The surface this antibody Fv covers on a CoA-binding protein from Sarcina consists mainly of two helices and a neighbouring strand, with hydrophobic patches set among charged and amide side chains. Nothing here was measured in a binding experiment: all structures and effects are computed predictions.

Target: MNITDVLRQEKNWVIIGDTSNPEKYANKIYNEFKRLGYNIISINPYDKDCKFKNLSNIPKEITAIDFCVNVTKGLDILKQYKNENIKYLLAQPGARSLQLEQYCIENNILYLEDCALVQLKNL

Starting design: VH: EVQLVESGGGLVQPGGSLRLSCAASGYTFDDFSYHWVRQAPGKGLEWVGMISLEFDRIRFNPNFKDRFTISADTSKNTAYLQMNSLRAEDTAVYYCATFSLKSQEDTYWGQGTLVTVSS VL: DIQMTQSPSSLSASVGDRVTITCKSSQSVTYISTGRTYLAWYQQKPGKAPKLLIYWASNLQSGVPSRFSGSGSGTDFTLTISSLQPEDFATYYCQQSYSLPFTFGQGTKVEIK

Numbering runs sequentially along each chain rather than following an antibody scheme. Binder residues are marked VH or VL, and unmarked residues belong to the target. Each mutant was built on the current lead, initially the starting design, and compared with it.

## Mutant 1: VH 55, VL 36 and 56

The edits were VH F55V + VL R36D + VL W56V. VH Phe55 in CDR-H2 had rested against Leu75, Gln99, Gln102 and Tyr103. VL Arg36 and VL Trp56 both lay on Leu98, and the arginine formed a salt bridge with Glu101.

Predicted affinity fell sharply, and the complex could not be modelled with confidence. Shrinking two aromatics and facing Glu101 with another acid could each have contributed.

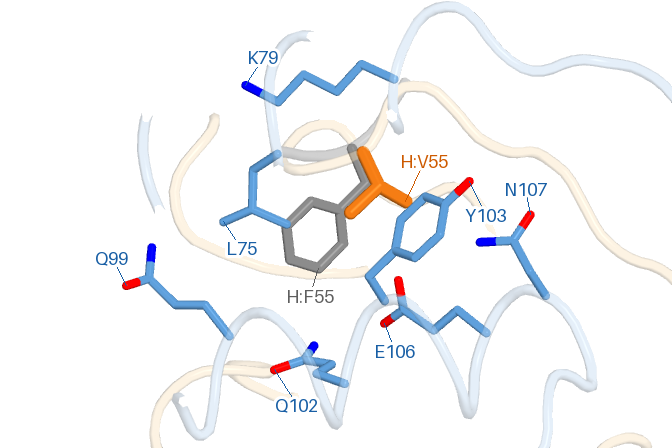
VH F55V laid onto the starting pose near Leu75, Gln99 and Tyr103, with the old side chain gray, the new one orange and target residues blue. Throughout, dashed lines are the polar contacts of just the one model drawn; the discussion ignores those that don't recur across predictions.

## Mutant 2: VH 33, 56 and 57

In VH S33T + D56E + R57S, the original serine had hydrogen-bonded to Gln102 and Glu106, and the aspartate had paired with Lys82. VH Arg57 had bonded to Tyr103, Asn107 and the backbone of Leu78, Lys79 and Tyr81.

This mutant was expected to be a weaker binder. VH Thr33 held only Glu106, VH Glu56 lost the salt bridge, and VH Ser57 hardly reached the target. Serine is probably too short to replace a guanidinium feeding several carbonyls at a helix end.

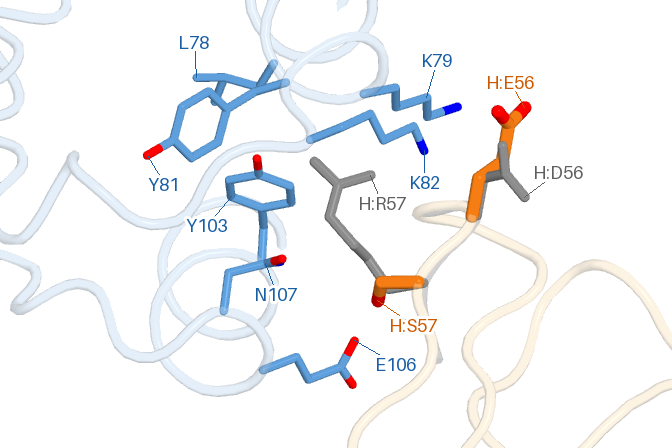
VH R57S and D56E beside Leu78, Lys79, Tyr81 and Lys82.

## Mutant 3: VH 59, VL 38 and 100

Next came VH R59K + VL Y38R + VL L100Y. VH Arg59 had bonded to Glu84, Asn107 and the Glu106 backbone. VL Tyr38 had engaged Glu101 and Ile105, while VL Leu100 sat against Glu106 and bonded to Asn108 through its backbone.

The combination was predicted to be strongly deleterious. No reliable binding mode emerged, so the cause is uncertain, though lysine offers fewer hydrogen-bonding directions than arginine and tyrosine needs more room than leucine.

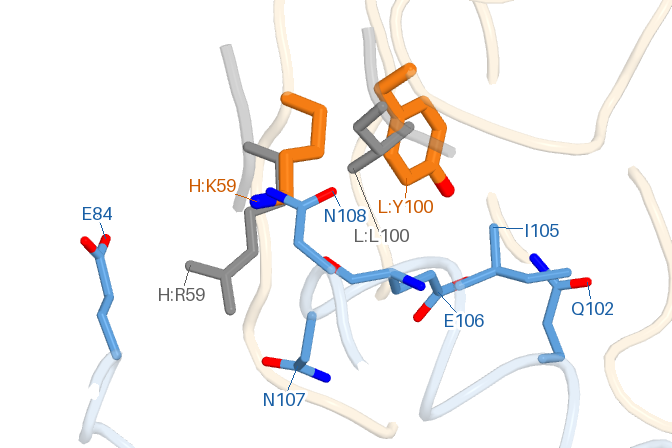
VL L100Y and VH R59K near Glu84, Glu106, Asn107 and Asn108.

## Mutant 4: VL 97, 99 and 100

VL S97G + S99A + L100I altered CDR-L3, where the serines had only brushed Ile105 and Asn108 and the leucine had leaned on Glu106.

Predicted affinity decreased. The edited positions kept their contacts, yet VH Ser33 and VH Phe99 lost hydrogen bonds to Gln102. The local contacts offer no explanation, although the reshaped loop may have shifted the Fv.

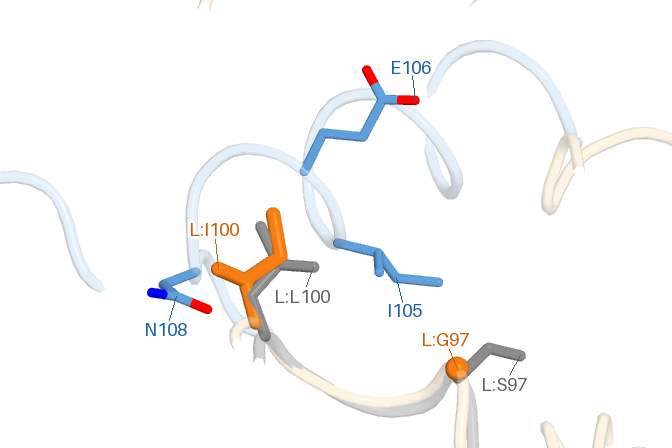
VL L100I and S97G with Ile105, Glu106 and Asn108.

## Mutant 5: VH 57 and VL 38

VH R57Y + VL Y38R exchanged the arginine holding the backbone of Leu78, Lys79 and Tyr81, and the tyrosine bonded to Glu101.

The pair was expected to hurt. VH Tyr57 lay against Tyr103 and bonded to Glu106 and Asn107, but gave up the backbone network, as serine had. VL Arg38 bonded to Gln102 instead of pairing with Glu101. The new bonds apparently did not repay the old ones.

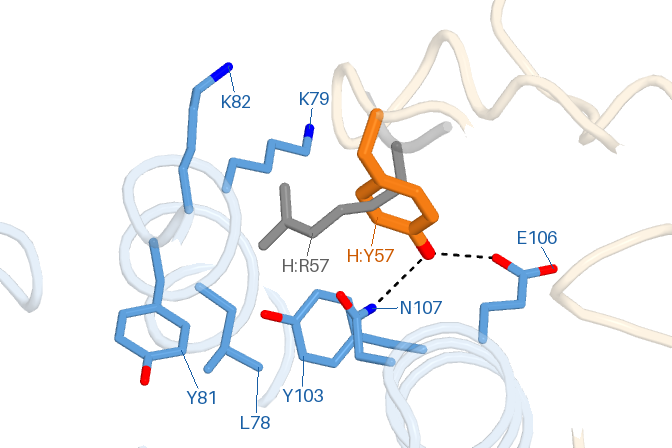
VH R57Y among Leu78, Lys79, Tyr81, Tyr103, Glu106 and Asn107.

## Mutant 6: VH 52 and 100, VL 100

VH S52A + VH S100G + VL L100V shortened three side chains. The serines had respectively hydrogen-bonded to Glu106 and grazed Gln102, and the leucine had covered Glu106.

Predicted affinity fell. VL Val100 preserved the leucine's contacts, but VH Gly100 had no steady partner, and both VH Ala52 and the unedited VH Ser33 lost bonds to Glu106. That carboxylate may have been left poorly accommodated.

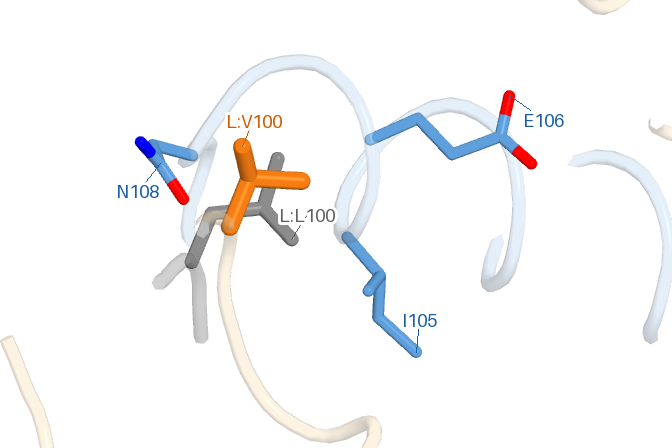
VL L100V next to Ile105, Glu106 and Asn108.

## Mutant 7: VH 100, VL 34 and 102

Before VH S100R + VL T34V + VL F102K, the serine had skimmed Gln102, the threonine had contacted Tyr111 and Glu113, and the phenylalanine had rested on Ile105.

A weaker binder was predicted. Neither new basic residue found a lasting partner, and VL Val34 retained only Glu113. Trading an aromatic ring for an unpaired charge near Ile105 was plausibly costly.

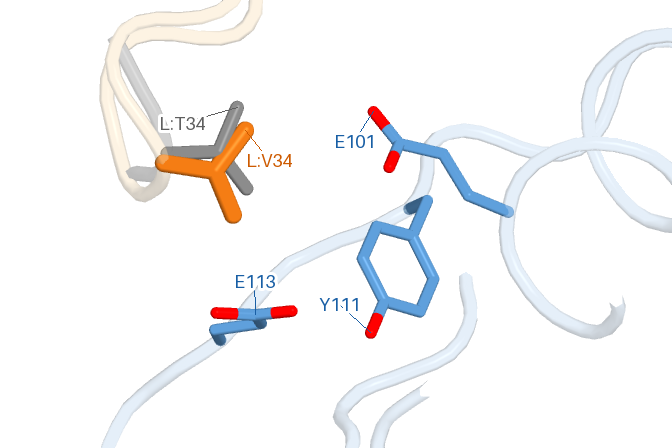
VL T34V with Glu101, Tyr111 and Glu113.

## Mutant 8: VH 54, VL 31 and 102

The edits were VH E54L + VL Y31H + VL F102Y. VH Glu54 had bonded to Gln99 and, through its backbone, Lys79. VL Tyr31 had lain across Glu101, Leu110 and Tyr111, and VL Phe102 against Ile105.

Predicted affinity rose, and this became the current lead. VH Leu54 settled against Gln99, VL His31 bonded to the Tyr111 backbone, and the hydroxyl-bearing VL Tyr102 bonded to Gln102. VL Thr34 also gained a bond to Glu101, while VH Ser33 and VH Phe99 lost theirs to Gln102. The new polar pairings may have helped, but no edit was isolated.

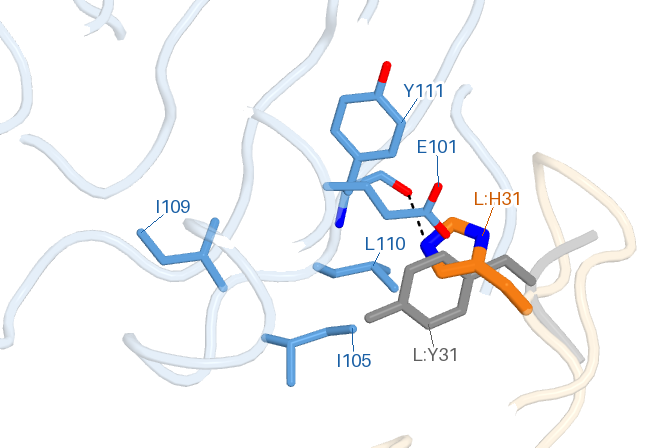
VL Y31H beside Glu101, Leu110 and Tyr111.

## Mutant 9: VH 52 and 102

VH S52T + K102S replaced a serine now only marginally touching Glu106 and a CDR-H3 lysine lying against Gln99.

The mutant was expected to be a stronger binder, and both edits were carried forward. VH Thr52 hydrogen-bonded to Glu106 and pressed against it, whereas VH Ser102 made only glancing contacts. Threonine's extra methyl may have improved the fit, though removing the lysine could also have mattered.

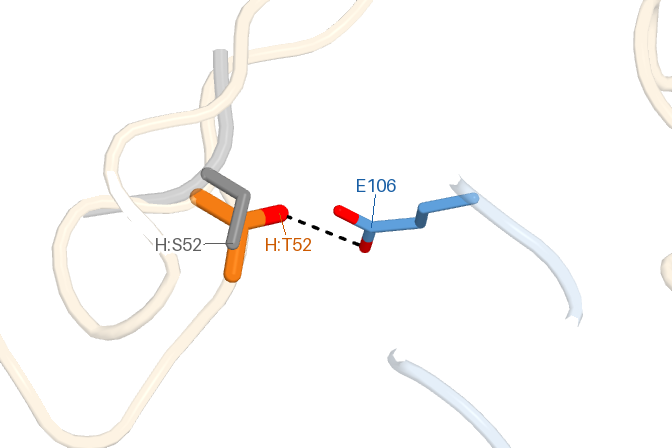
VH S52T and Glu106.

## Mutant 10: VL 31, 33 and 100

In VL H31F + S33Q + L100Y, the histidine and serine had been bonded to the strand backbone at Tyr111 and Glu113, and the leucine had contacted Glu106.

Predicted affinity dropped steeply, with no trustworthy pose. Phenylalanine cannot make histidine's side-chain hydrogen bond, and glutamine may crowd the strand. VL L100Y had also featured in mutant 3, making it a suspect, though it was never tried alone.

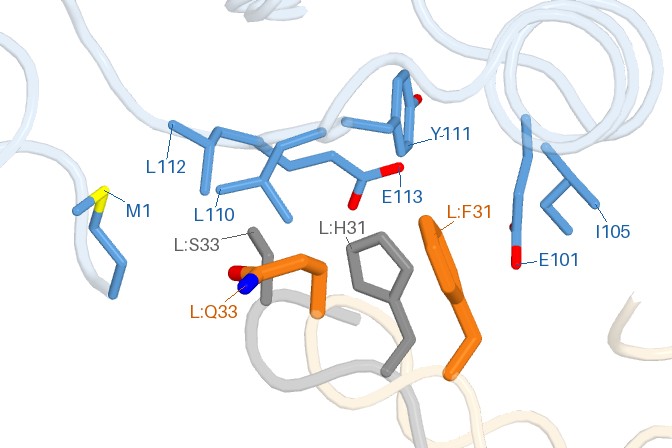
VL H31F and S33Q along Leu110, Tyr111, Leu112 and Glu113.

## Mutant 11: VH 55 and 56, VL 99

VH F55L + VH D56E + VL S99N changed the ring spanning Leu75, Gln99, Gln102, Tyr103 and Glu106, along with residues that scarcely touched Lys82 and Ile105.

The set was predicted to be deleterious. VH Glu56 gained a salt bridge to Lys79, but VH Leu55 no longer reached Gln99 or Glu106, and VL Asn99 made no steady contact. Like valine earlier, leucine probably underfilled this broad patch.

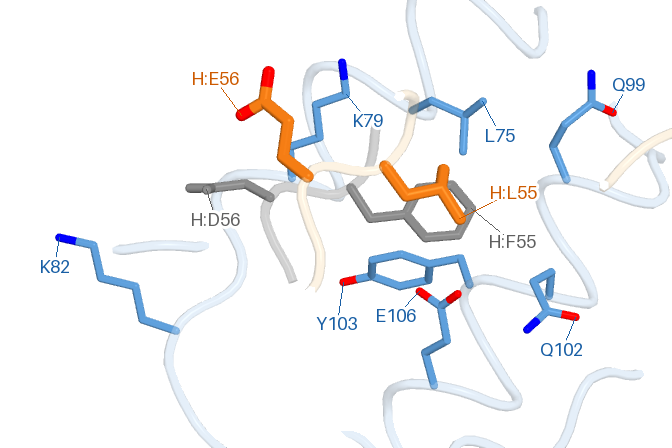
VH F55L and D56E near Leu75, Lys79, Gln99 and Tyr103.

## Mutant 12: VH 52, 104 and 105

Of the residues replaced in VH T52E + Q104P + E105N, the threonine had bonded to Glu106, while the two in CDR-H3 had no stable target contact.

Predicted affinity increased, giving a new current lead. VH Glu52 lay against Glu106 despite their like charges, and VH Pro104 and VH Asn105 stayed off the target. Elsewhere, VH Asp31 bonded to Gln99 and VH Leu54 contacted Leu75 and Gln99, though VH Phe55 lost Gln102 and Glu106. The edited residues' contacts do not explain the gain; an altered CDR-H3 conformation is one possibility.

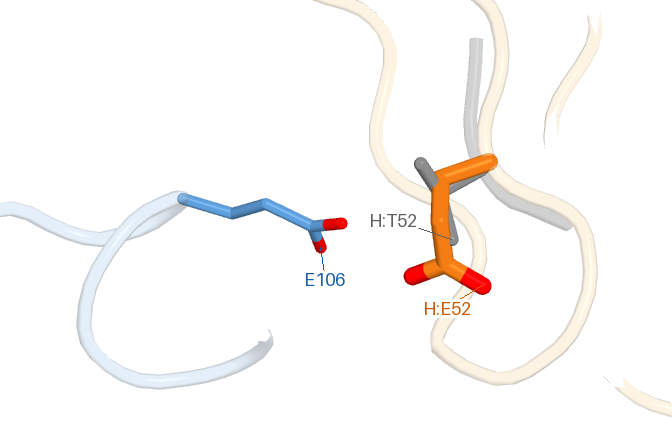
VH T52E and Glu106.

## Mutant 13: VH 107, VL 31 and 32

VH T107I + VL H31Y + VL I32S involved a threonine clear of the target, the histidine bonded to the Tyr111 backbone, and an isoleucine brushing Met1 and Leu110.

The edits were expected to hurt considerably. VL Tyr31 kept the backbone bond and added Ile105, while the other two made no lasting contact. VH Arg57 and VH Arg59 gained salt bridges to Glu106, but VH Met50 and VH Glu52 left it and VH Asp31 released Gln99. These mixed changes hardly account for so large a predicted loss.

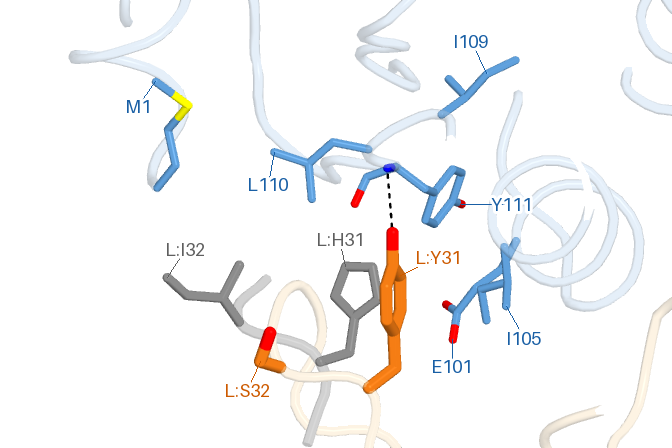
VL H31Y and I32S near Met1, Ile105, Leu110 and Tyr111.

## Mutant 14: VH 59 and 101

VH R59L + L101I replaced the arginine bonded to Asn107 and the Glu106 backbone, and the leucine resting on Gln99 and Gln102.

Predicted affinity decreased. VH Ile101 kept both partners, whereas VH Leu59 merely leaned on Glu106. Losing the arginine's hydrogen bonds seems the likelier cause, although VH Leu54 also slipped off Leu75.

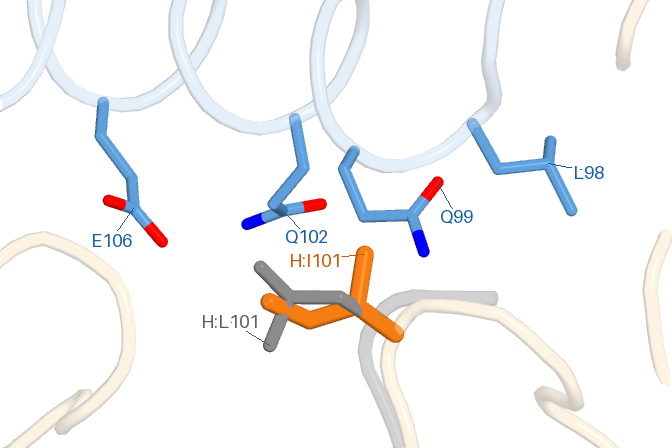
VH L101I with Leu98, Gln99 and Gln102.

## Mutant 15: VH 54 and VL 102

VH L54K + VL Y102F changed the leucine lying on Leu75 and Gln99 and the tyrosine bonded to Gln102.

This was expected to be a much weaker binder. VH Lys54 had no stable contact, VL Phe102 returned to Ile105, and VH Phe55 lost Val71 and Leu78. Lysine may suit a spot near Leu75 and Lys79 poorly, and the bond to Gln102 went with the hydroxyl.

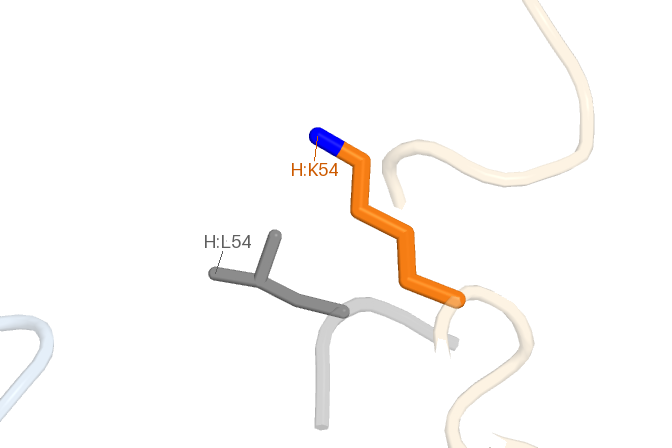
VH L54K, with the current lead laid onto the mutant's pose and no target residue close enough to draw.

## Mutant 16: VL 33 and 36

In VL S33I + R36I, the CDR-L1 serine had touched Leu112 and bonded to the Glu113 backbone. The arginine had lain on Leu98 and paired with Glu101.

Predicted affinity fell a long way, and the Fv docked differently. VL Ile33 landed on Lys87, Ile109 and Leu110, while VL Ile36 found no steady partner. The two polar anchors had probably helped fix the light chain's position.

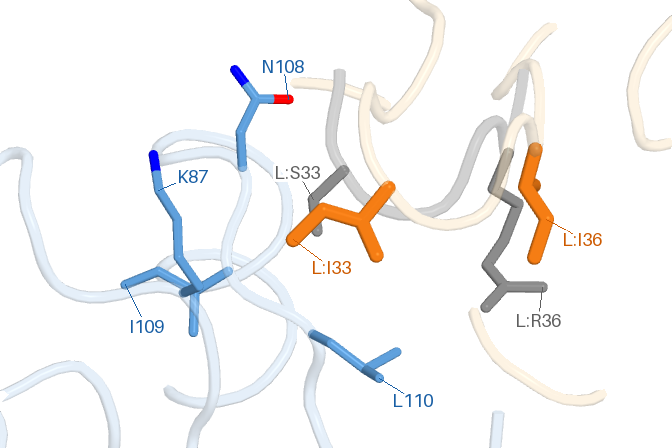
VL S33I and R36I, with the current lead laid onto the mutant's pose, near Lys87, Ile109 and Leu110.

## What the target wants

Mutant 12 was the best design overall, with a confidently modelled interface and a predicted affinity far above the start. It carried VH S52E + E54L + K102S + Q104P + E105N and VL Y31H + F102Y.

Final design: VH: EVQLVESGGGLVQPGGSLRLSCAASGYTFDDFSYHWVRQAPGKGLEWVGMIELLFDRIRFNPNFKDRFTISADTSKNTAYLQMNSLRAEDTAVYYCATFSLSSPNDTYWGQGTLVTVSS VL: DIQMTQSPSSLSASVGDRVTITCKSSQSVTHISTGRTYLAWYQQKPGKAPKLLIYWASNLQSGVPSRFSGSGSGTDFTLTISSLQPEDFATYYCQQSYSLPYTFGQGTKVEIK

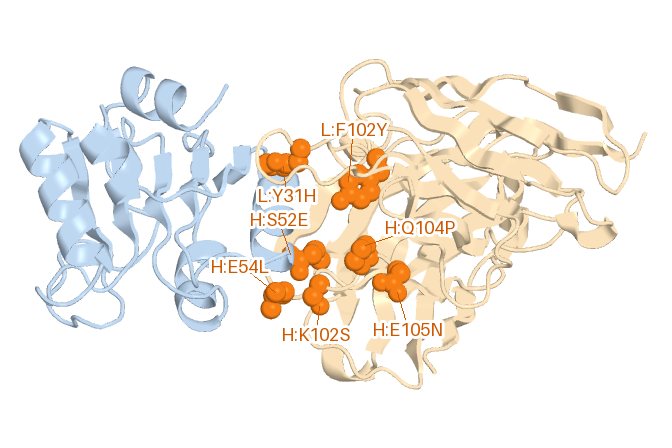
The final complex, with the target pale blue, the binder pale orange and side chains that differ from the start as orange spheres.

Because edits always came in groups, preferences at single positions remain inferences. In VH, the predictions favored leucine at 54 and a large aromatic at 55 over the patch around Leu75, Gln99 and Tyr103. They also favored arginines at 57 and 59, bonding to Asn107 and exposed backbone carbonyls. Threonine and glutamate at VH 52 both lay against Glu106 in improved designs, which is no general case for pairing like charges.

In VL, the predictions favored histidine at 31 and serine at 33 for the strand backbone, with Thr34, Arg36 and Tyr38 around Glu101. They likewise favored leucine at VL 100 against Glu106 and tyrosine at VL 102 for Gln102. They argued against shrinking VH Phe55, replacing the interface arginines, putting lysine at VH 54 or VL 102, and adding bulk at VL 33 or VL 100.